# Shaping a nanobody against a response regulator

The starting design is a nanobody that sits against a helical face of a two-component system response regulator from a Cytophagales bacterium. The target sequence may represent one domain of that protein.

Target: MKNKILFVDDSKTILALVSGLFGSNYQLVCKQDAKEALNAIKQDFIPDLIITDLNMPDMNGYEFVRKLKSDQNLEKIPIIVLSGIGESAERLKLYKMGVDEYLLKPFNPEELLVRVEKILNRHSQLKLEFAEA

Starting design: QVQLVESGGGLVQAGGSLRLSCTASGRTSEIFNIAWFRQAPGKEREFLATVNWGSGGTYYMDSVKGRFTISRDKGKNTVYLQMDSLKPEDTAVYYCTAILFFNIVIIYWGQGTQVTVSS

Predicted complex (target, then binder):
Amino acid sequence: MKNKILFVDDSKTILALVSGLFGSNYQLVCKQDAKEALNAIKQDFIPDLIITDLNMPDMNGYEFVRKLKSDQNLEKIPIIVLSGIGESAERLKLYKMGVDEYLLKPFNPEELLVRVEKILNRHSQLKLEFAEA
Amino acid sequence: QVQLVESGGGLVQAGGSLRLSCTASGRTSEIFNIAWFRQAPGKEREFLATVNWGSGGTYYMDSVKGRFTISRDKGKNTVYLQMDSLKPEDTAVYYCTAILFFNIVIIYWGQGTQVTVSS
């Protein structure tokens, strides 16, 4: 069964890249803003991983992450953030909010693939261990 | 070093169909995926659909899912966009893109083909 990925980014060319990168091996849903992403979740697309940009119109990525982490049904879903800002203060803020990985734009698509694969394997094993406890 | 030529645009009545073609030439062995975009007057470019060049796997944005079908013919270096149940809102210039990556992402754009849907 393919893992479910929700990808949120207002950049049309990044959506096209990511669709080609993940579309065959994952159950991928791409949204161009956070409100549409939240709607997909409300309509029963519960992802195994969320990848989100920070710089989005209307609801920015910080607000989006905060909403995800404040919902007890969604807070355990791992989150990768893509950002054009590389300052340590931003990374620290995101990690304190519960973000699992941070990637600086422009990113290497192969690096994103590896990080996604590692995070999904780690969380799958943790879910199994907790269920057995 | 990849050139893309779109064709198949034109005028069609609402409810009708068109088939767009995008033929790639040059260093086509490095193509990762080919995508269709469109841009209506006064609006930003919109990503529509993509096909992975190697696997043939496809992805569609919600705005066109169920109405548009992307496919590829590697032997002809051509990608097609079959557009059915066309609406006036589909009026735009349609672009194909070739997405390659080596160490970085490289994107090549076609010149675009006009699609006009009249009521």

Numbering runs sequentially along each chain and follows no antibody scheme. All structures and outcomes here are model predictions, so experiments might show different effects.

The binder's framework residues F37, F47 and W109 cover the target helix around K12, T13 and A16, while its E44 and D62 form salt bridges with target K12 and K31. CDR1 meets target A16, G20 and L21, and CDR2 reaches from target S19 to the strand at L28–C30. CDR3 lies over target T13, L17 and the P109 region.

Every swap is in the binder, and each round is compared with the running best, initially the starting design.

## Round 1

What does Y59R do in CDR2?

Prediction: It ranks worse and is dropped. Binder Y59 rests against target S19, L28, V29 and C30 and hydrogen-bonds to the C30 backbone. With arginine, the binder cannot be placed reliably. A flexible, charged chain probably covers this largely nonpolar patch less well than a ring.

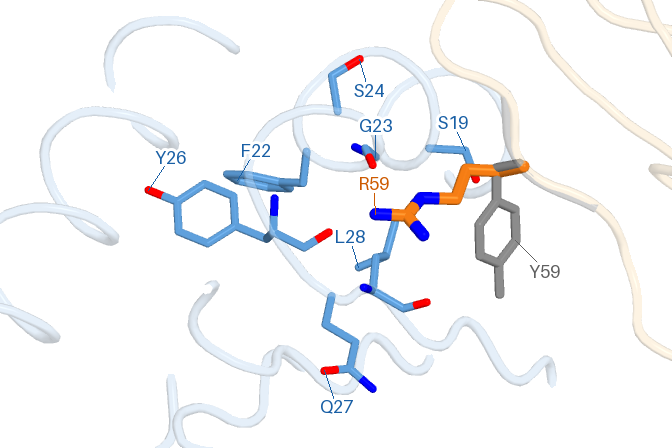
Y59R is laid onto the earlier design's pose near target S19, G23 and L28, with the old side chain gray, the new one orange and target residues blue. These views use one predicted model apiece and draw its polar contacts as dashes; the text counts only contacts that most of the models share.

## Round 2

How does I107A in CDR3 fare?

Prediction: The swap is predicted to weaken binding and is not kept. Binder I107 leans on target T13, while the alanine variant's pose is uncertain. A lone methyl group may be too short to cover the threonine.

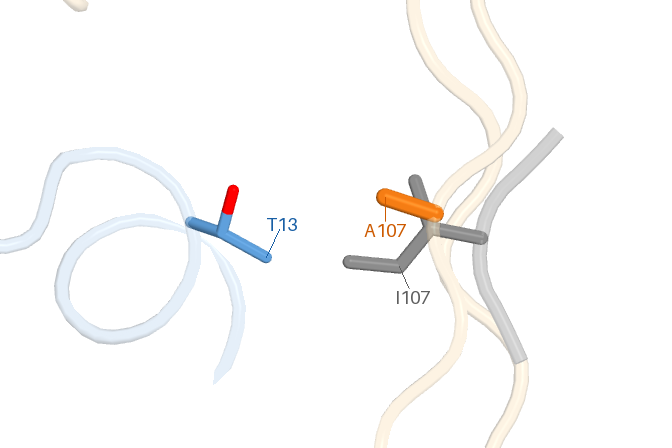
I107A is shown beside target T13.

## Round 3

What follows from F101N in CDR3?

Prediction: It is predicted to be harmless but brings no gain, so F101 stays. Asparagine still touches target P109, suggesting that this contact does not require a ring. Elsewhere, binder F32 shifts from target G20 to L17, binder V105 leaves L17, and the salt bridge to target K31 disappears, with no evident net effect.

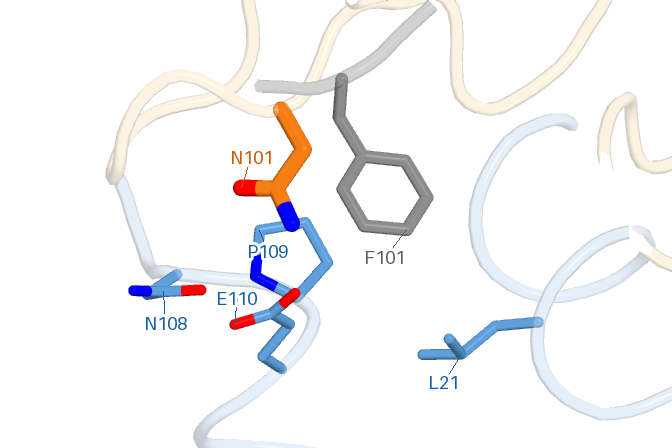
F101N is shown with target L21, N108, P109 and E110.

## Round 4

What happens with L100G in CDR3?

Prediction: Predicted affinity is higher, and L100G enters the running best. Neither leucine nor glycine makes lasting contact with the target, so contacts do not explain the gain. Glycine's backbone freedom might help the loop settle.

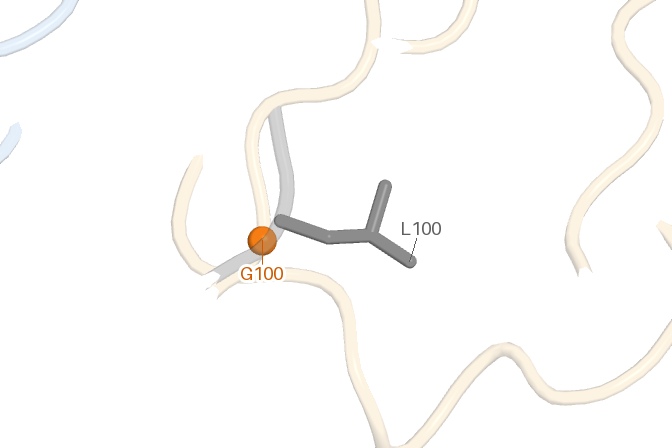
L100G is shown with no target residue close enough to be drawn.

## Round 5

How does V105E in CDR3 affect binding?

Prediction: It is expected to reduce affinity sharply and is discarded. Binder V105 sits against target P109, and the glutamate variant has no dependable pose. Burying a carboxylate against proline would cost it its surrounding water, a plausible reason for the loss.

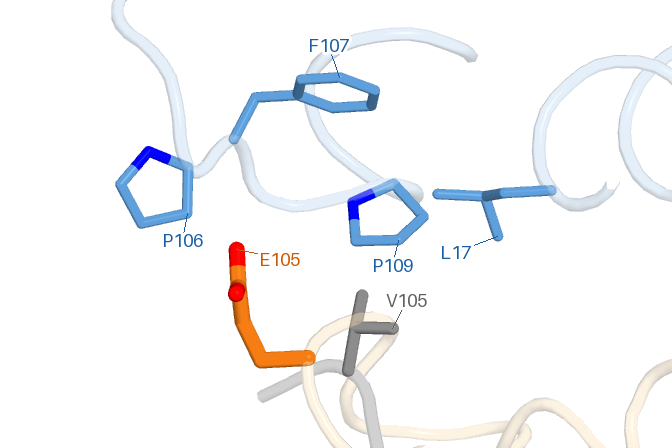
V105E is laid onto the earlier design's pose near target L17, P106, F107 and P109.

## Round 6

What comes of Y59F in CDR2?

Prediction: This swap is predicted to be helpful and is carried forward. Removing the hydroxyl ends the hydrogen bond to the target's C30 backbone, but the ring stays on target S19, L28 and C30 and also reaches G23. Nonpolar coverage seems to matter more here than that bond.

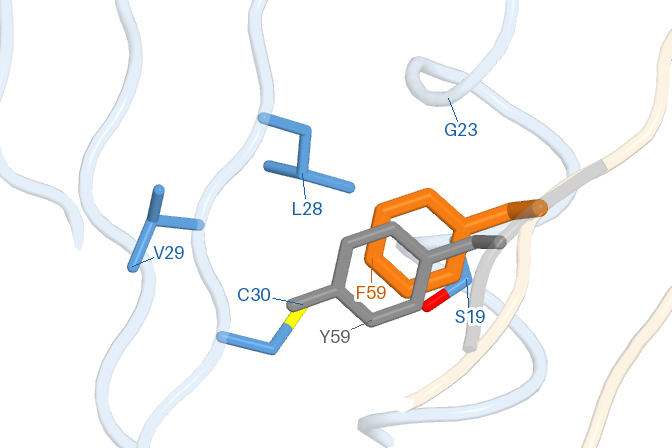
Y59F is shown with target S19, G23, L28 and C30.

## Round 7

How does F32S/N52H/T58H fare across CDR1 and CDR2?

Prediction: The combination ranks worse and is set aside. In the running best, binder F32 contacts target P109, binder N52 hydrogen-bonds to the target's G20 backbone, and binder T58 only grazes target G23 and S24. The variant's placement is unclear. Losing the ring or the hydrogen bond could matter, but the effects cannot be separated.

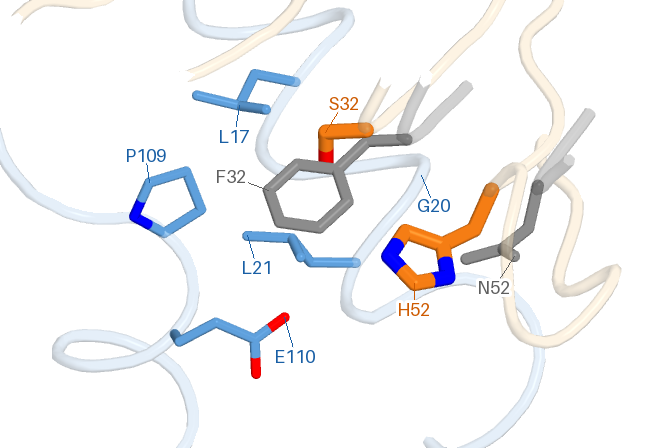
N52H and F32S are shown with target L17, G20, L21 and P109.

## Round 8

What does N33M/N52G/F101H do across the three CDRs?

Prediction: Predicted affinity is much lower, and none of these swaps is kept. Binder N33 and N52 hydrogen-bond to the target backbone at A16 and G20 respectively, while binder F101 covers target N108 and P109. No trustworthy pose emerges for the variant. Removing both amides may loosen its hold on the helix, though no single swap can be blamed.

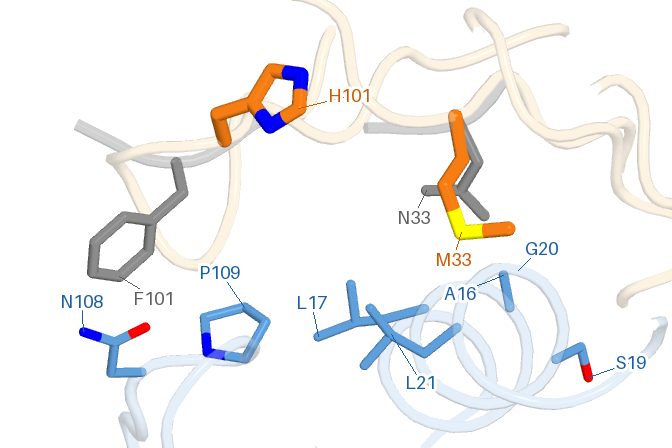
N33M and F101H are laid onto the earlier design's pose near target A16, G20, N108 and P109.

## Round 9

What is the effect of S55N/F59I/F101Y in CDR2 and CDR3?

Prediction: The set is predicted to be very harmful and is dropped. Binder S55 merely brushes target S24, whereas binder F59 covers target S19, G23, L28 and C30, and binder F101 meets target N108 and P109. The variant cannot be positioned with confidence. Losing the ring at 59 is one possible cause, which this round does not isolate.

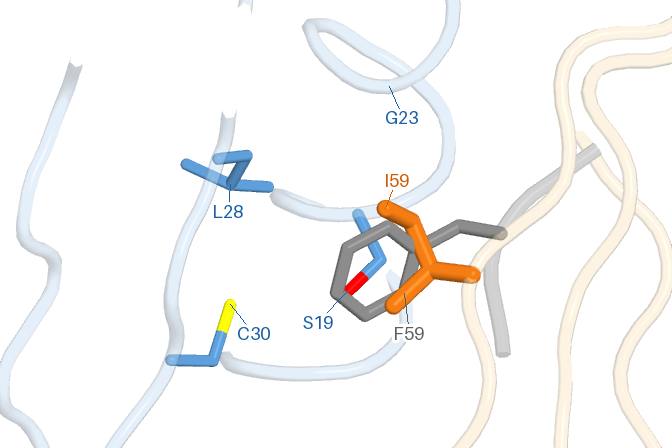
F59I is shown with target S19, G23, L28 and C30.

## Round 10

How does N33V in CDR1 change things?

Prediction: It is expected to enhance affinity and joins the running best. Valine gives up asparagine's hydrogen bond to the target's A16 backbone, keeps contact with target G20 and adds L17. Binder T50 now touches A16 and bonds to its backbone, and binder F32 reaches L17, while binder F47, F59 and I99 lose contact with target S19, G23 and A16 respectively. A compact nonpolar side chain appears to suit the surface formed by leucine and glycine.

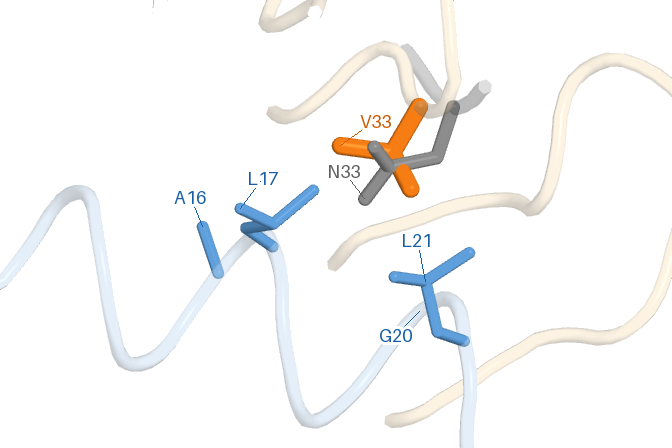
N33V is shown with target A16, L17, G20 and L21.

## Round 11

What happens with V33S at the same position?

Prediction: It ranks far worse, so valine stays. Serine loses target L17 and only skims G20. Binder T50 lets go of target A16 and binder F32 leaves target P109, although the contacts that F47, F59 and I99 lost in round 10 return. Small size alone seems insufficient, and valine's nonpolar bulk is the likely asset.

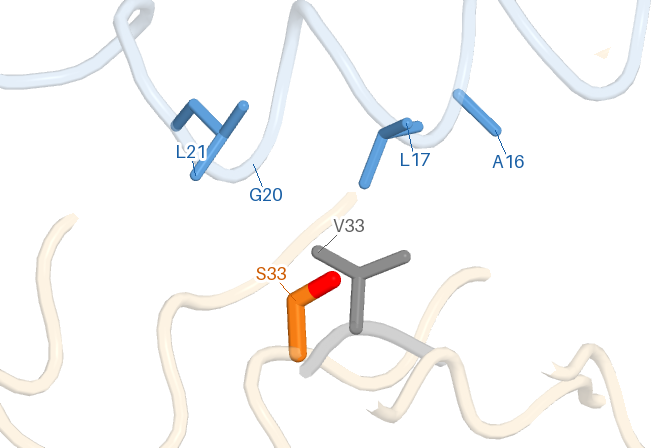
V33S is shown with target A16, L17, G20 and L21.

## Round 12

What does F59I do on its own?

Prediction: It is predicted to weaken binding greatly and is not adopted. Binder F59 spans target S19, L28 and C30, while isoleucine leaves the pose unresolved. Both residues are hydrophobic, so the broad, flat shape of the ring probably matters. This swap could account for much of the loss in round 9.

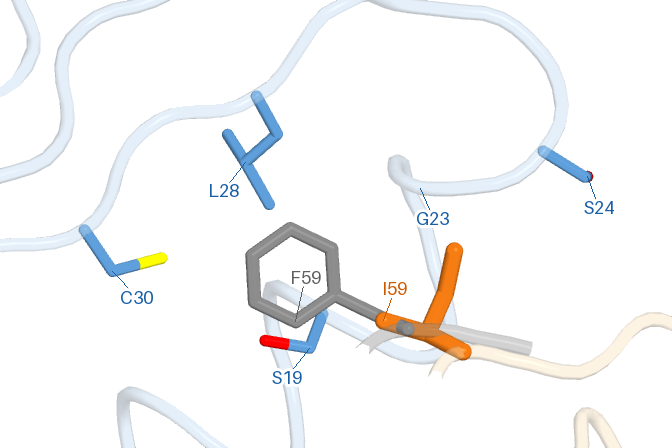
F59I is shown among target S19, G23, S24, L28 and C30.

## Round 13

How does F59Y/F101L/I107N fare in CDR2 and CDR3?

Prediction: Predicted affinity is lower, and the running best stands. Binder Y59 restores the hydrogen bond to the target's C30 backbone. However, binder L101 keeps target P109 without F107 or N108, and binder N107 loses target T13. Other contacts also shift, with binder V33 leaving target L17. Thinner nonpolar coverage may explain the result, though each swap's share is unknown.

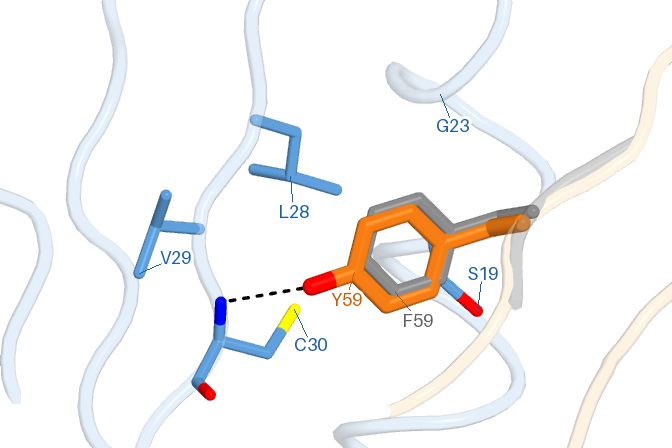
F59Y is shown with target S19, L28, V29 and C30.

## Round 14

What follows from E30R/F32Y/I107V in CDR1 and CDR3?

Prediction: Together they are predicted to strengthen binding, and all three are carried forward. Binder Y32 keeps phenylalanine's contacts with target L17, L21 and P109, and its contact with target E110 becomes a hydrogen bond. Binder V107 still meets target T13, while binder position 30 has no persistent contact before or after. Tyrosine suits a nonpolar patch with an acidic edge, but the gain belongs to the set as a whole.

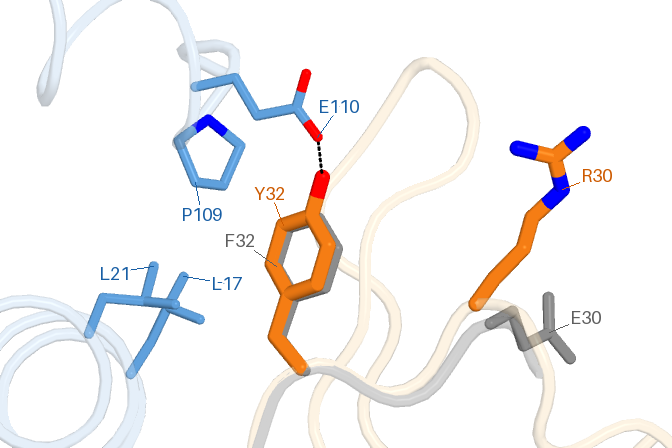
F32Y and E30R are shown with target L17, L21, P109 and E110.

## Round 15

What does Y32L do in CDR1?

Prediction: Predicted affinity is about unchanged, and tyrosine stays. Leucine holds target L17 and P109 but loses L21 and the hydrogen bond to E110. Binder V33 picks up target L21, while binder N52 loses its bond to target G20. The bond to E110 therefore looks optional, provided the nonpolar patch stays covered.

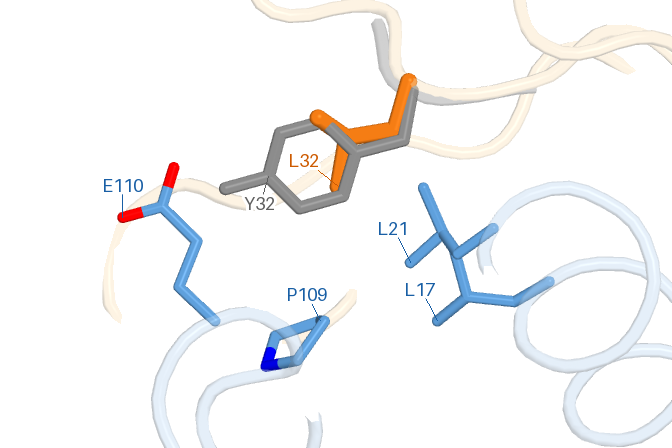
Y32L is shown with target L17, L21, P109 and E110.

## Round 16

How does N103L in CDR3 fare?

Prediction: It ranks about level and is not carried forward. Binder N103 has only a glancing contact with target P106, and leucine makes no consistent one. Added hydrophobicity seems to offer little where the side chain does not settle against the target.

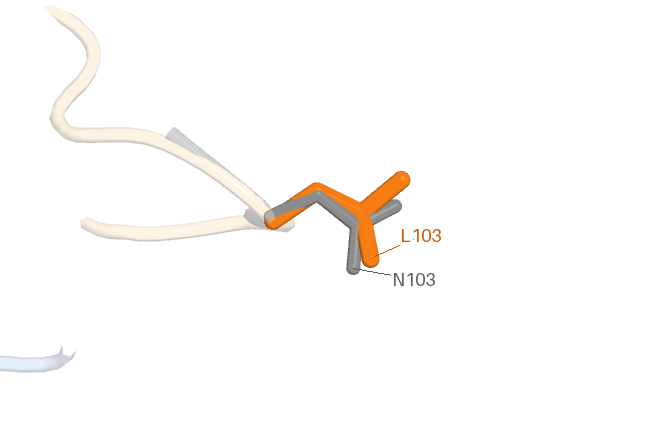
N103L is shown with no target residue near enough to be drawn.

## Round 17

What comes of T58D/F59G/F101V in CDR2 and CDR3?

Prediction: The trio is expected to reduce affinity substantially and is discarded. Binder position 58 remains at the fringe, near target G23. Binder G59 loses target L28 and C30 and scarcely reaches S19. Binder V101 retains target P109 but loses F107 and N108, and binder V105 leaves target L17. The missing ring at 59 is a likely contributor given round 12, although the other swaps may add to the loss.

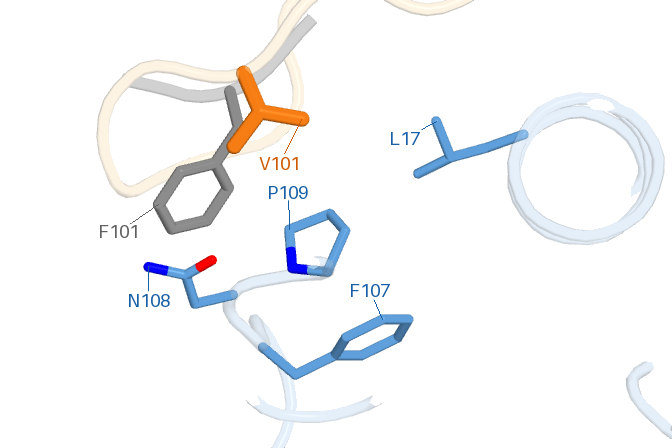
F101V is shown with target L17, F107, N108 and P109.

## The resulting design

The overall best is the design from round 14, which carries E30R/F32Y/N33V/Y59F/L100G/I107V. It ranks far better than the start, and its interface is predicted with confidence.

Final design: QVQLVESGGGLVQAGGSLRLSCTASGRTSRIYVIAWFRQAPGKEREFLATVNWGSGGTFYMDSVKGRFTISRDKGKNTVYLQMDSLKPEDTAVYYCTAIGFFNIVIVYWGQGTQVTVSS

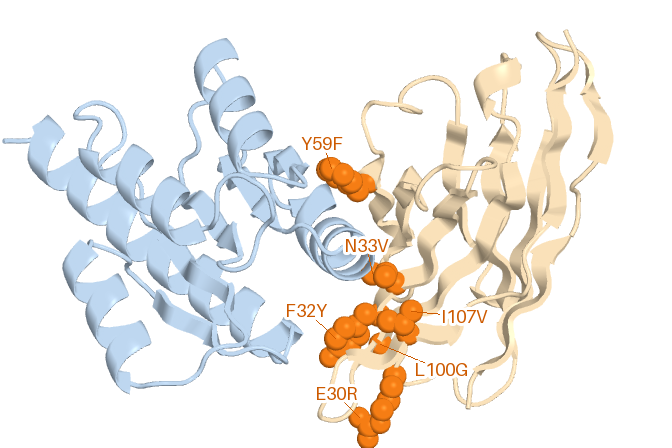
The whole final complex is shown with the target pale blue, the binder pale orange and the side chains that differ from the start as orange spheres.

## What this target wants from a binder

The predictions favor nonpolar coverage of the target helix from T13 to L21 and of the patches beside it. At binder position 59, they favor an aromatic ring over target S19, L28 and C30, with phenylalanine ahead of tyrosine. At binder 33, they favor compact, nonpolar valine against target L17 and G20. Binder 32 accepts tyrosine or leucine over target L17 and P109.

In CDR3, the predictions favor keeping nonpolar valine at 105, near target L17, and a branched side chain such as valine or isoleucine at 107, against target T13. Glycine is preferred to leucine at 100, despite making no steady contact. Binder F101 covers target F107–P109, though asparagine is tolerated there in the starting design.

Binder T50 and N52 hydrogen-bond to the helix backbone, while framework F37, F47 and W109 and the salt bridge from binder E44 to target K12 complete the core of the interface. None of these positions is tested alone.

The predictions argue against removing the ring at binder 59, placing serine at 33, putting glutamate at 105 or trimming 107 to alanine. They also give little reason to preserve a hydrogen bond at the expense of a good nonpolar fit.